User: The target is an alpha fucosidase A-like C-terminal domain-containing protein from rosids, possibly just one domain: MQLYTSFSAAVAEMLVQSTTKDLYLLPALPRDKWANGCVKGLKARGGVTVNICWQEGDLEEFGLWSMEENSVKRLHYRGTTITAKISTGKVYTFNRRLKCVKTYSL
The starting nanobody is: DVQLVESGGGVVQPGGSLRLSCVASGYTSSLLSTGWYRQAPGKEREKVAHILSDGRIFYADSAKGRFTISRDESKNTVYLQMNSLRPEDTAAYYCRALLLWSFREYWGQGTLVTVSS

Folding the sequences together gives this model.
């Protein structure tokens, strides 16, 4: 994946858009030009940090953690929405079908 | 791969202090979290503290107010300053690192802390 240093905020919004409670995954990914990629440690709104990877234009893996507060987040990808309960100090990972497949302690 | 080496353990009287060090080597630029766990005889290993690559810190309730975790980036070293030590702090203390990219864990061999009168 190629990052634009002078446009890093705009690139981040192509990969993850967020509010306090909602995370929209790959909402504006230019799939023809960025077929595969991975961004890790991306800060989002609502006190969370994320890892996001994609392969052949589609979500491959999504990771999510917070140190601020327990919360409930809605994850949105291609019309699918799931709810994730987030405890502080834990990392939650999701596969391409938005199933939580592993957790880790920070 | 990451290698972690702890030092600074020893025997101390109640109320005393020790500073533990964890020196990381290998591919350390990808660490998400570095911290300390401890395991007392007959007990499960428990988290004591961690520090994230962005500087955010966590302390377990048993450590709050008495222990301080810190990091010296130039030495790839994370410290645990333990003050006001109690007999119940007696344990093997292990450094633990978590990678950002894979969430793979690495553990040190441990350093023994004994608090006794």
């Amino acid at each position: 994946m190629q990052l634009y240093t002078s446009f890093s905020a705009a690139v981040a919004e192509m990969l993850v858009q967020s509010t306090t409670k909602d995370l929209y995954l790959l909402p504006a990914l230019p799939r023809d030009k960025w077929a595969n990629g991975c961004v890790k440690g991306l800060k989002a709104r609502g006190g969370v940090t994320v890892n996001i990877c994609w392969q052949e234009g589609d979500l491959e893996e999504f990771g999510l953690w917070s140190m601020e507060e327990n919360s409930v987040k809605r994850l949105h990808y291609r019309g699918t929405t799931i709810t994730a309960k987030i405890s502080t100090g834990k990392v939650y990972t999701f596969n391409r079908r938005l199933k939580c497949v592993k957790t880790y302690s920070l | 791969d990451v290698q972690l080496v702890e030092s600074g353990g020893g025997v101390v009287q109640p109320g005393g202090s020790l500073r533990l060090s964890c020196v990381a080597s290998g591919y350390t630029s990808s660490l998400l979290s570095t911290g300390w766990y401890r395991q007392a005889p007959g007990k499960e290993r428990e988290k004591v503290a961690h520090i994230l690559s962005d500087g955010r810190i966590f302390y377990a309730d048993s450590a709050k107010g008495r222990f301080t975790i810190s990091r010296d980036e130039s030495k790839n070293t994370v410290y645990l300053q333990m003050n006001s030590l109690r007999p119940e702090d007696t344990a093997a203390y292990y450094c633990r690192a978590l990678l950002l990219w894979s969430f793979r864990e690495y553990w040190g061999q441990g350093t023994l802390v004994t608090v006794s009168s």
Where does it sit?

Advisor: Against target strands bearing Lys40, Lys43, Trp65 and Tyr104, and loops bearing Met67, Glu68 and Leu106. All structures and binding changes here are computed, not measured. Numbering is sequential along each chain, and the baseline is the best design so far.

User: What do L32I and I57P do to affinity?

Advisor: They sharply lower predicted affinity. In CDR1, Ile32 keeps leucine's contacts with target Trp65 and Leu106. In CDR2, Pro57 and His50 lose touch with target Met67. Proline may distort that loop, though either mutation could be responsible.

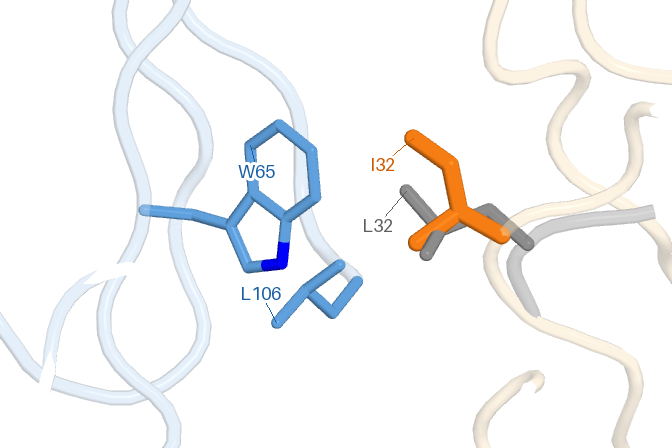
L32I beside target Trp65 and Leu106, with the old side chain gray, the new orange and target residues blue. Each close-up shows one of several predicted models, with close polar atoms joined by dashes; the text goes by what most predictions agree on, which may be fewer bonds.

User: How does the D54N, S102Q variant fare?

Advisor: Worse, by prediction. Neutral Asn54 rests against target Met67 but loses aspartate's salt bridge to target Lys43, a plausible cost. CDR3 position 102 stays peripheral.

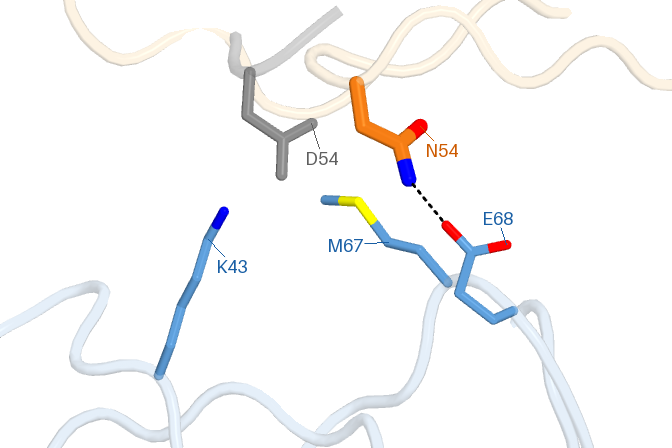
D54N with target Lys43, Met67 and Glu68.

User: Is binding better after L31I, H50L, L52V and S53N?

Advisor: Better, the prediction says, so all four enter the baseline. Leu50 gives up histidine's hydrogen bond to target Leu106 but still packs against it and Met67, while Val52 keeps only Met67. Leucine may suit these greasy neighbours. Binder Arg56 also leaves the like-charged target Lys43. Positions 31 and 53 make no steady contact.

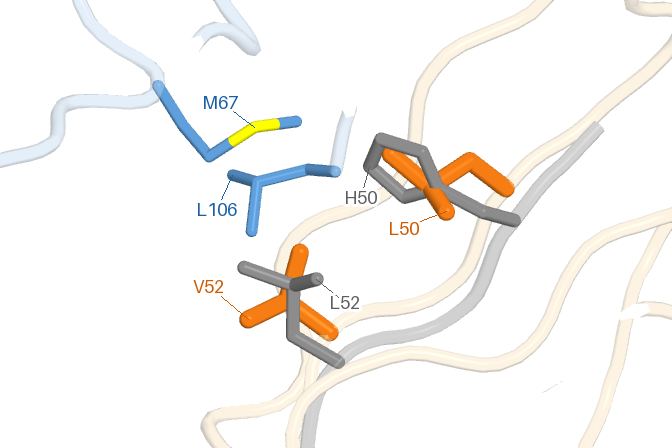
H50L and L52V with target Met67 and Leu106.

User: Tell me whether L50H, I57T, F58Y and W101D leave binding better or worse.

Advisor: Neither; predicted binding is about equal, and the baseline stays. His50 regains its hydrogen bond to target Leu106 but loses Met67. Positions 57 and 58 lose faint contacts. Asp101 keeps the backbone hydrogen bond to target Lys40 without tryptophan's packing. Gains and losses may cancel.

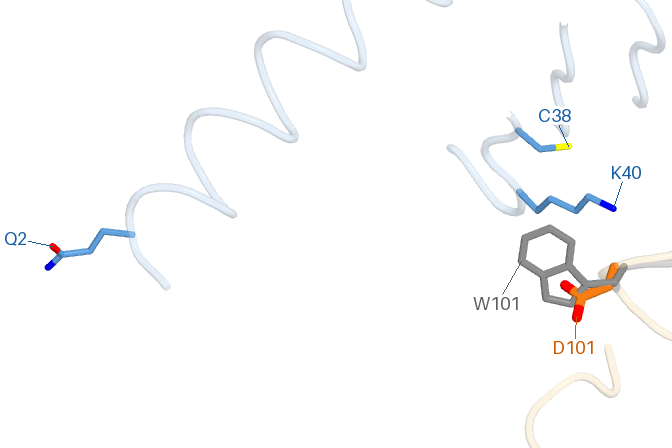
W101D with target Gln2, Cys38 and Lys40.

User: What do L32F, L50W, L98G and L100Y do?

Advisor: Predicted affinity falls steeply, and no reliable binding geometry emerges. In the baseline these leucines cover target Trp65, Met67, Leu106 and Lys40. Three aromatics may crowd the interface, while glycine removes a packing side chain.

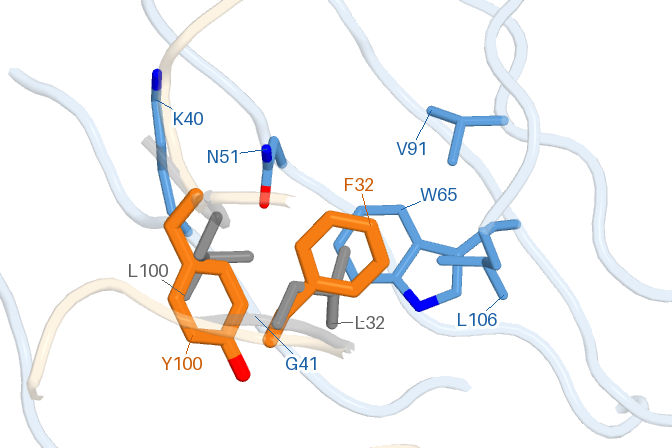
L100Y and L32F, overlaid on the baseline pose, near target Lys40, Trp65 and Leu106.

User: How does L32I with L100Q compare?

Advisor: Far worse in the model, with no dependable pose. Both leucines normally lie against target Trp65. Polar glutamine probably suits that ring poorly, but L32I also featured in the first round's large drop.

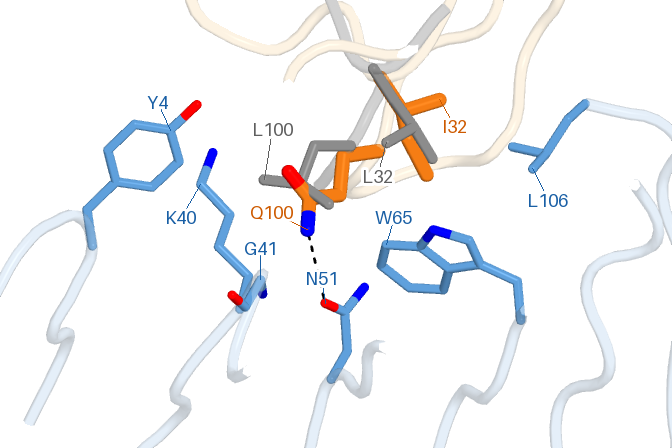
L100Q and L32I near target Lys40, Asn51, Trp65 and Leu106.

User: Is binding better after W101D and S102R?

Advisor: Yes, it is predicted to improve, and both are kept. Asp101 trades tryptophan's packing and backbone hydrogen bond for a salt bridge with target Lys40, while Arg102 only grazes the target. Charge pairing may explain the gain, though W101D formed no such bridge in its earlier combination.

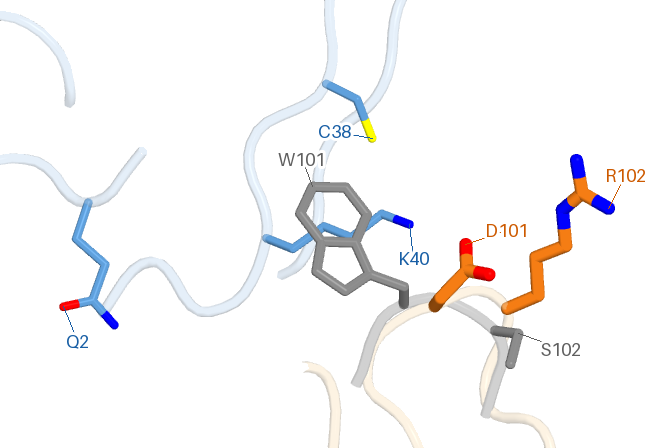
W101D and S102R with target Gln2, Cys38 and Lys40.

User: Do D54L, R56K, I57Y and R96E leave binding better or worse?

Advisor: Much worse computationally, and the pose is uncertain. Leu54 cannot pair with target Lys43, and Lys56 may not reproduce arginine's hold on target Met67 and Glu68. Glu96 cannot donate arginine's hydrogen bonds to the backbone of target Ser105 and Leu106.

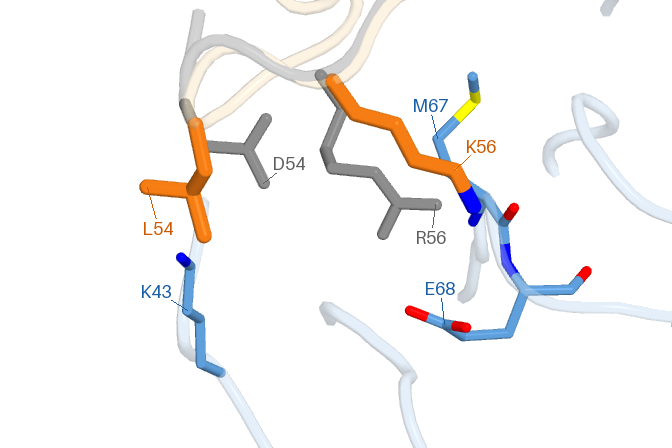
R56K and D54L, overlaid on the baseline pose, near target Lys43, Met67 and Glu68.

User: What do F58G and L99G do to affinity?

Advisor: They raise predicted affinity and join the baseline. Position 58 still just brushes target Met67, and 99 makes no steady contact. Binder Asp101, however, adds a backbone hydrogen bond to target Lys40. Glycine's flexibility may help CDR3 settle.

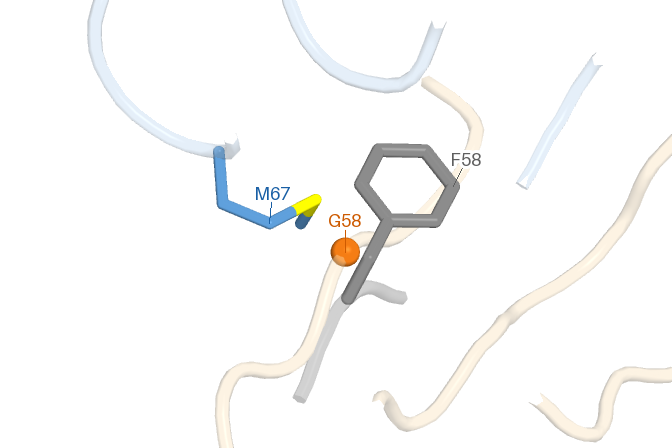
F58G beside target Met67.

User: How does the S33L, L50F, L100Q, D101Y variant fare?

Advisor: Far worse by prediction, without a trustworthy pose. Larger residues at 33 and 50 may crowd target Leu106, Gln100 puts a polar group by target Trp65, and Tyr101 lacks the charge to pair with target Lys40.

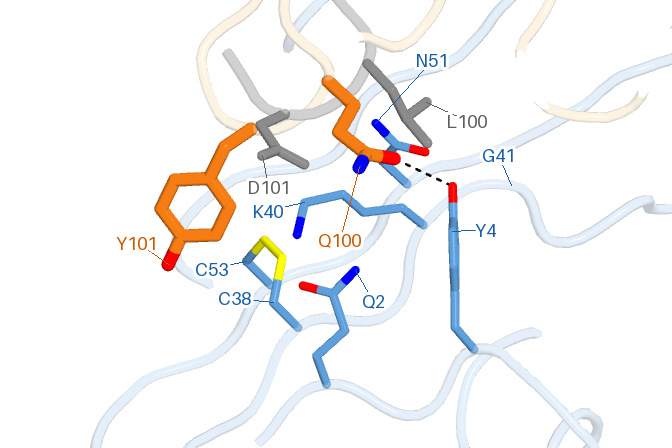
L100Q and D101Y near target Lys40, Gly41 and Asn51.

User: Is binding better after V52I, R96S, L100F and F103I?

Advisor: No, modelled binding is much worse, and placement is unreliable. Ser96 is probably too short for arginine's hydrogen bonds. Binder Leu100 and Phe103 both pack against target Trp65, so reshaping them together may undo that fit.

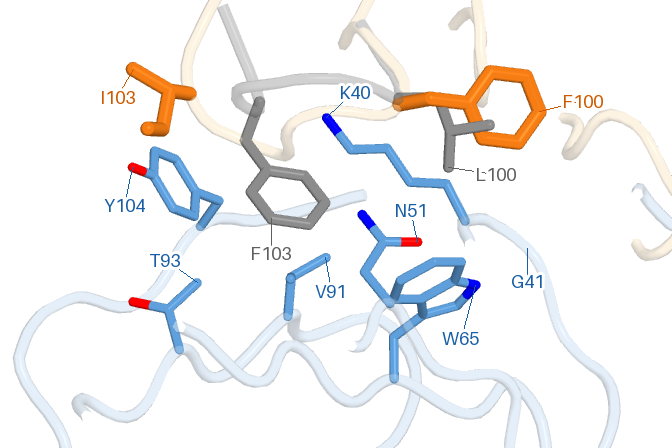
L100F and F103I, overlaid on the baseline pose, near target Lys40, Trp65 and Tyr104.

User: Tell me whether R96K, L98I, R102S and F103M help or hurt.

Advisor: They are predicted to hurt badly. Lys96 and Ile98 both lose target Leu106, and Ser102 loses its faint contacts. Met103 keeps target Trp65 and Val91 but drops Thr93 and Tyr104. Binder Asp54 loses its salt bridge too. Even conservative swaps seem to thin the interface.

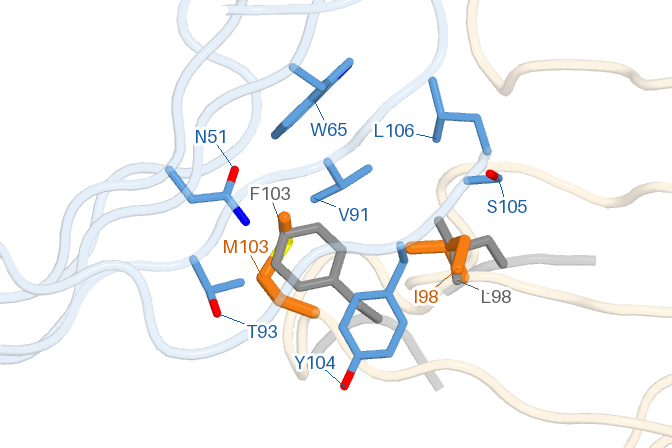
F103M and L98I with target Trp65, Val91, Tyr104 and Leu106.

User: What do L50H, V52I, I57T and D101E do?

Advisor: They lower predicted affinity. Glu101 preserves both interactions with target Lys40. The likelier trouble is in CDR2, where positions 50, 52 and 57 all leave target Met67, Ile52 shifts to target Leu106, and Asp54 loses target Lys43.

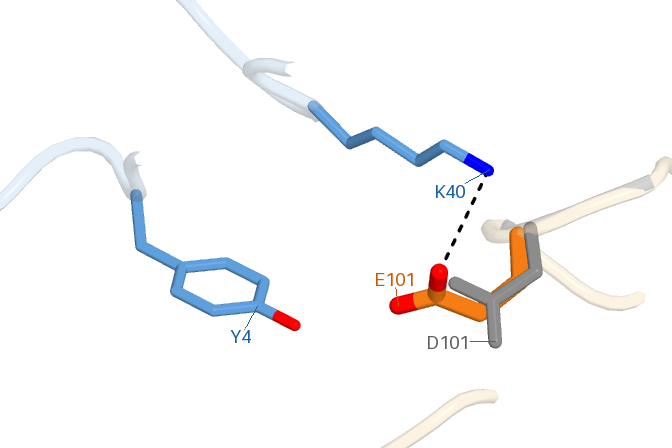
D101E with target Tyr4 and Lys40.

User: How does the G58A, L100F, D101E, F103L variant compare?

Advisor: Far worse in the prediction. Ala58 stays marginal, but Phe100 and Leu103 both lose target Trp65, and Phe100 loses the backbone hydrogen bond to target Asn51. The salt bridges from binder positions 54 and 101 vanish. Leu103's new backbone bond to target Tyr104 apparently cannot compensate.

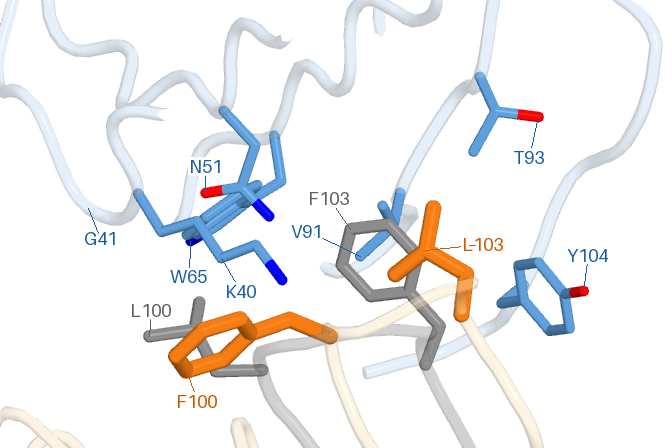
F103L and L100F with target Lys40, Asn51, Trp65 and Tyr104.

User: Is binding better after R56Q and L98F?

Advisor: No, it is expected to be worse. Phe98 adds packing against target Val91. Gln56 still touches target Met67 but loses the hydrogen bond to its backbone and the salt bridge to target Glu68, which may outweigh that addition.

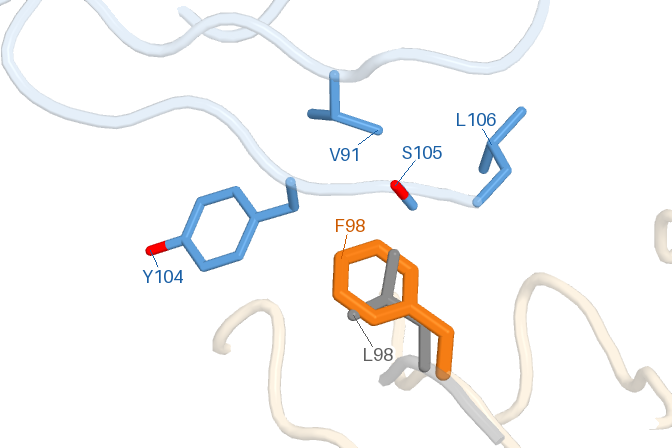
L98F with target Val91, Tyr104 and Leu106.

User: Do G58L, L100M, D101E and F103N leave binding better or worse?

Advisor: Much worse, as modelled. Leu58 and Met100 only skim the target, Glu101 loses target Lys40, and Asn103 abandons the patch around target Trp65. Binder Arg56 swaps target Glu68 for Thr49, suggesting that the nanobody shifts once its hydrophobic contacts go.

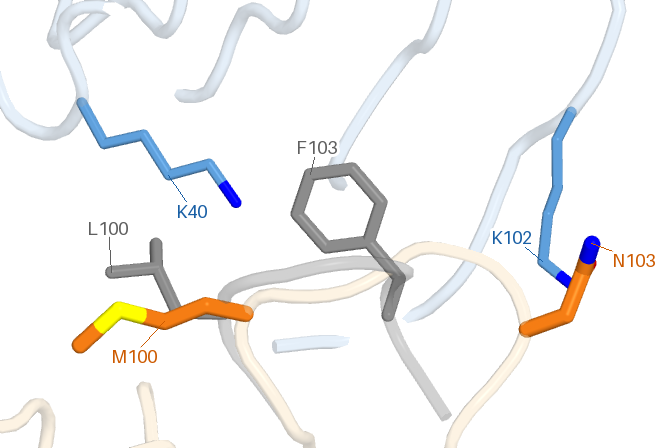
F103N and L100M near target Lys40 and Lys102, with the baseline overlaid on the new pose.

User: Which design is best overall?

Advisor: The one carrying L31I, H50L, L52V, S53N, F58G, L99G, W101D and S102R. It has a confidently modelled interface and is predicted to bind far better than the start.

Its sequence is: DVQLVESGGGVVQPGGSLRLSCVASGYTSSILSTGWYRQAPGKEREKVALIVNDGRIGYADSAKGRFTISRDESKNTVYLQMNSLRPEDTAAYYCRALGLDRFREYWGQGTLVTVSS

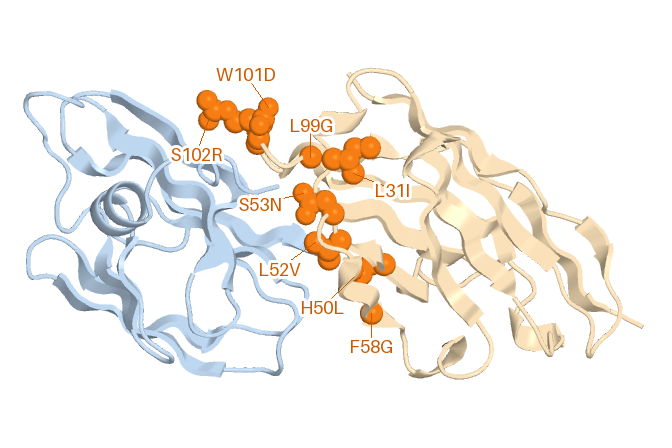
The final complex, target pale blue and binder pale orange, with mutated side chains as orange spheres.

User: What does this target want from a binder?

Advisor: The predictions favor a close-fitting hydrophobic centre, though mutations always came in groups, so individual roles are inferred. Binder Leu32, Leu100 and Phe103 cover target Trp65, and every variant replacing any of them does far worse. Binder Ser33, Leu50 and Leu98 pack around target Leu106, while Leu50 and Val52 meet target Met67.

Around that centre, they favor complementary charges: binder Asp54 for target Lys43, Asp101 for target Lys40, and Arg56 for target Glu68. Binder Arg96 supplies long-reaching hydrogen bonds to the target's terminal backbone, and glycine is accommodated at 58 and 99. They argue against crowding the centre with extra aromatics, making it polar, or removing those charges.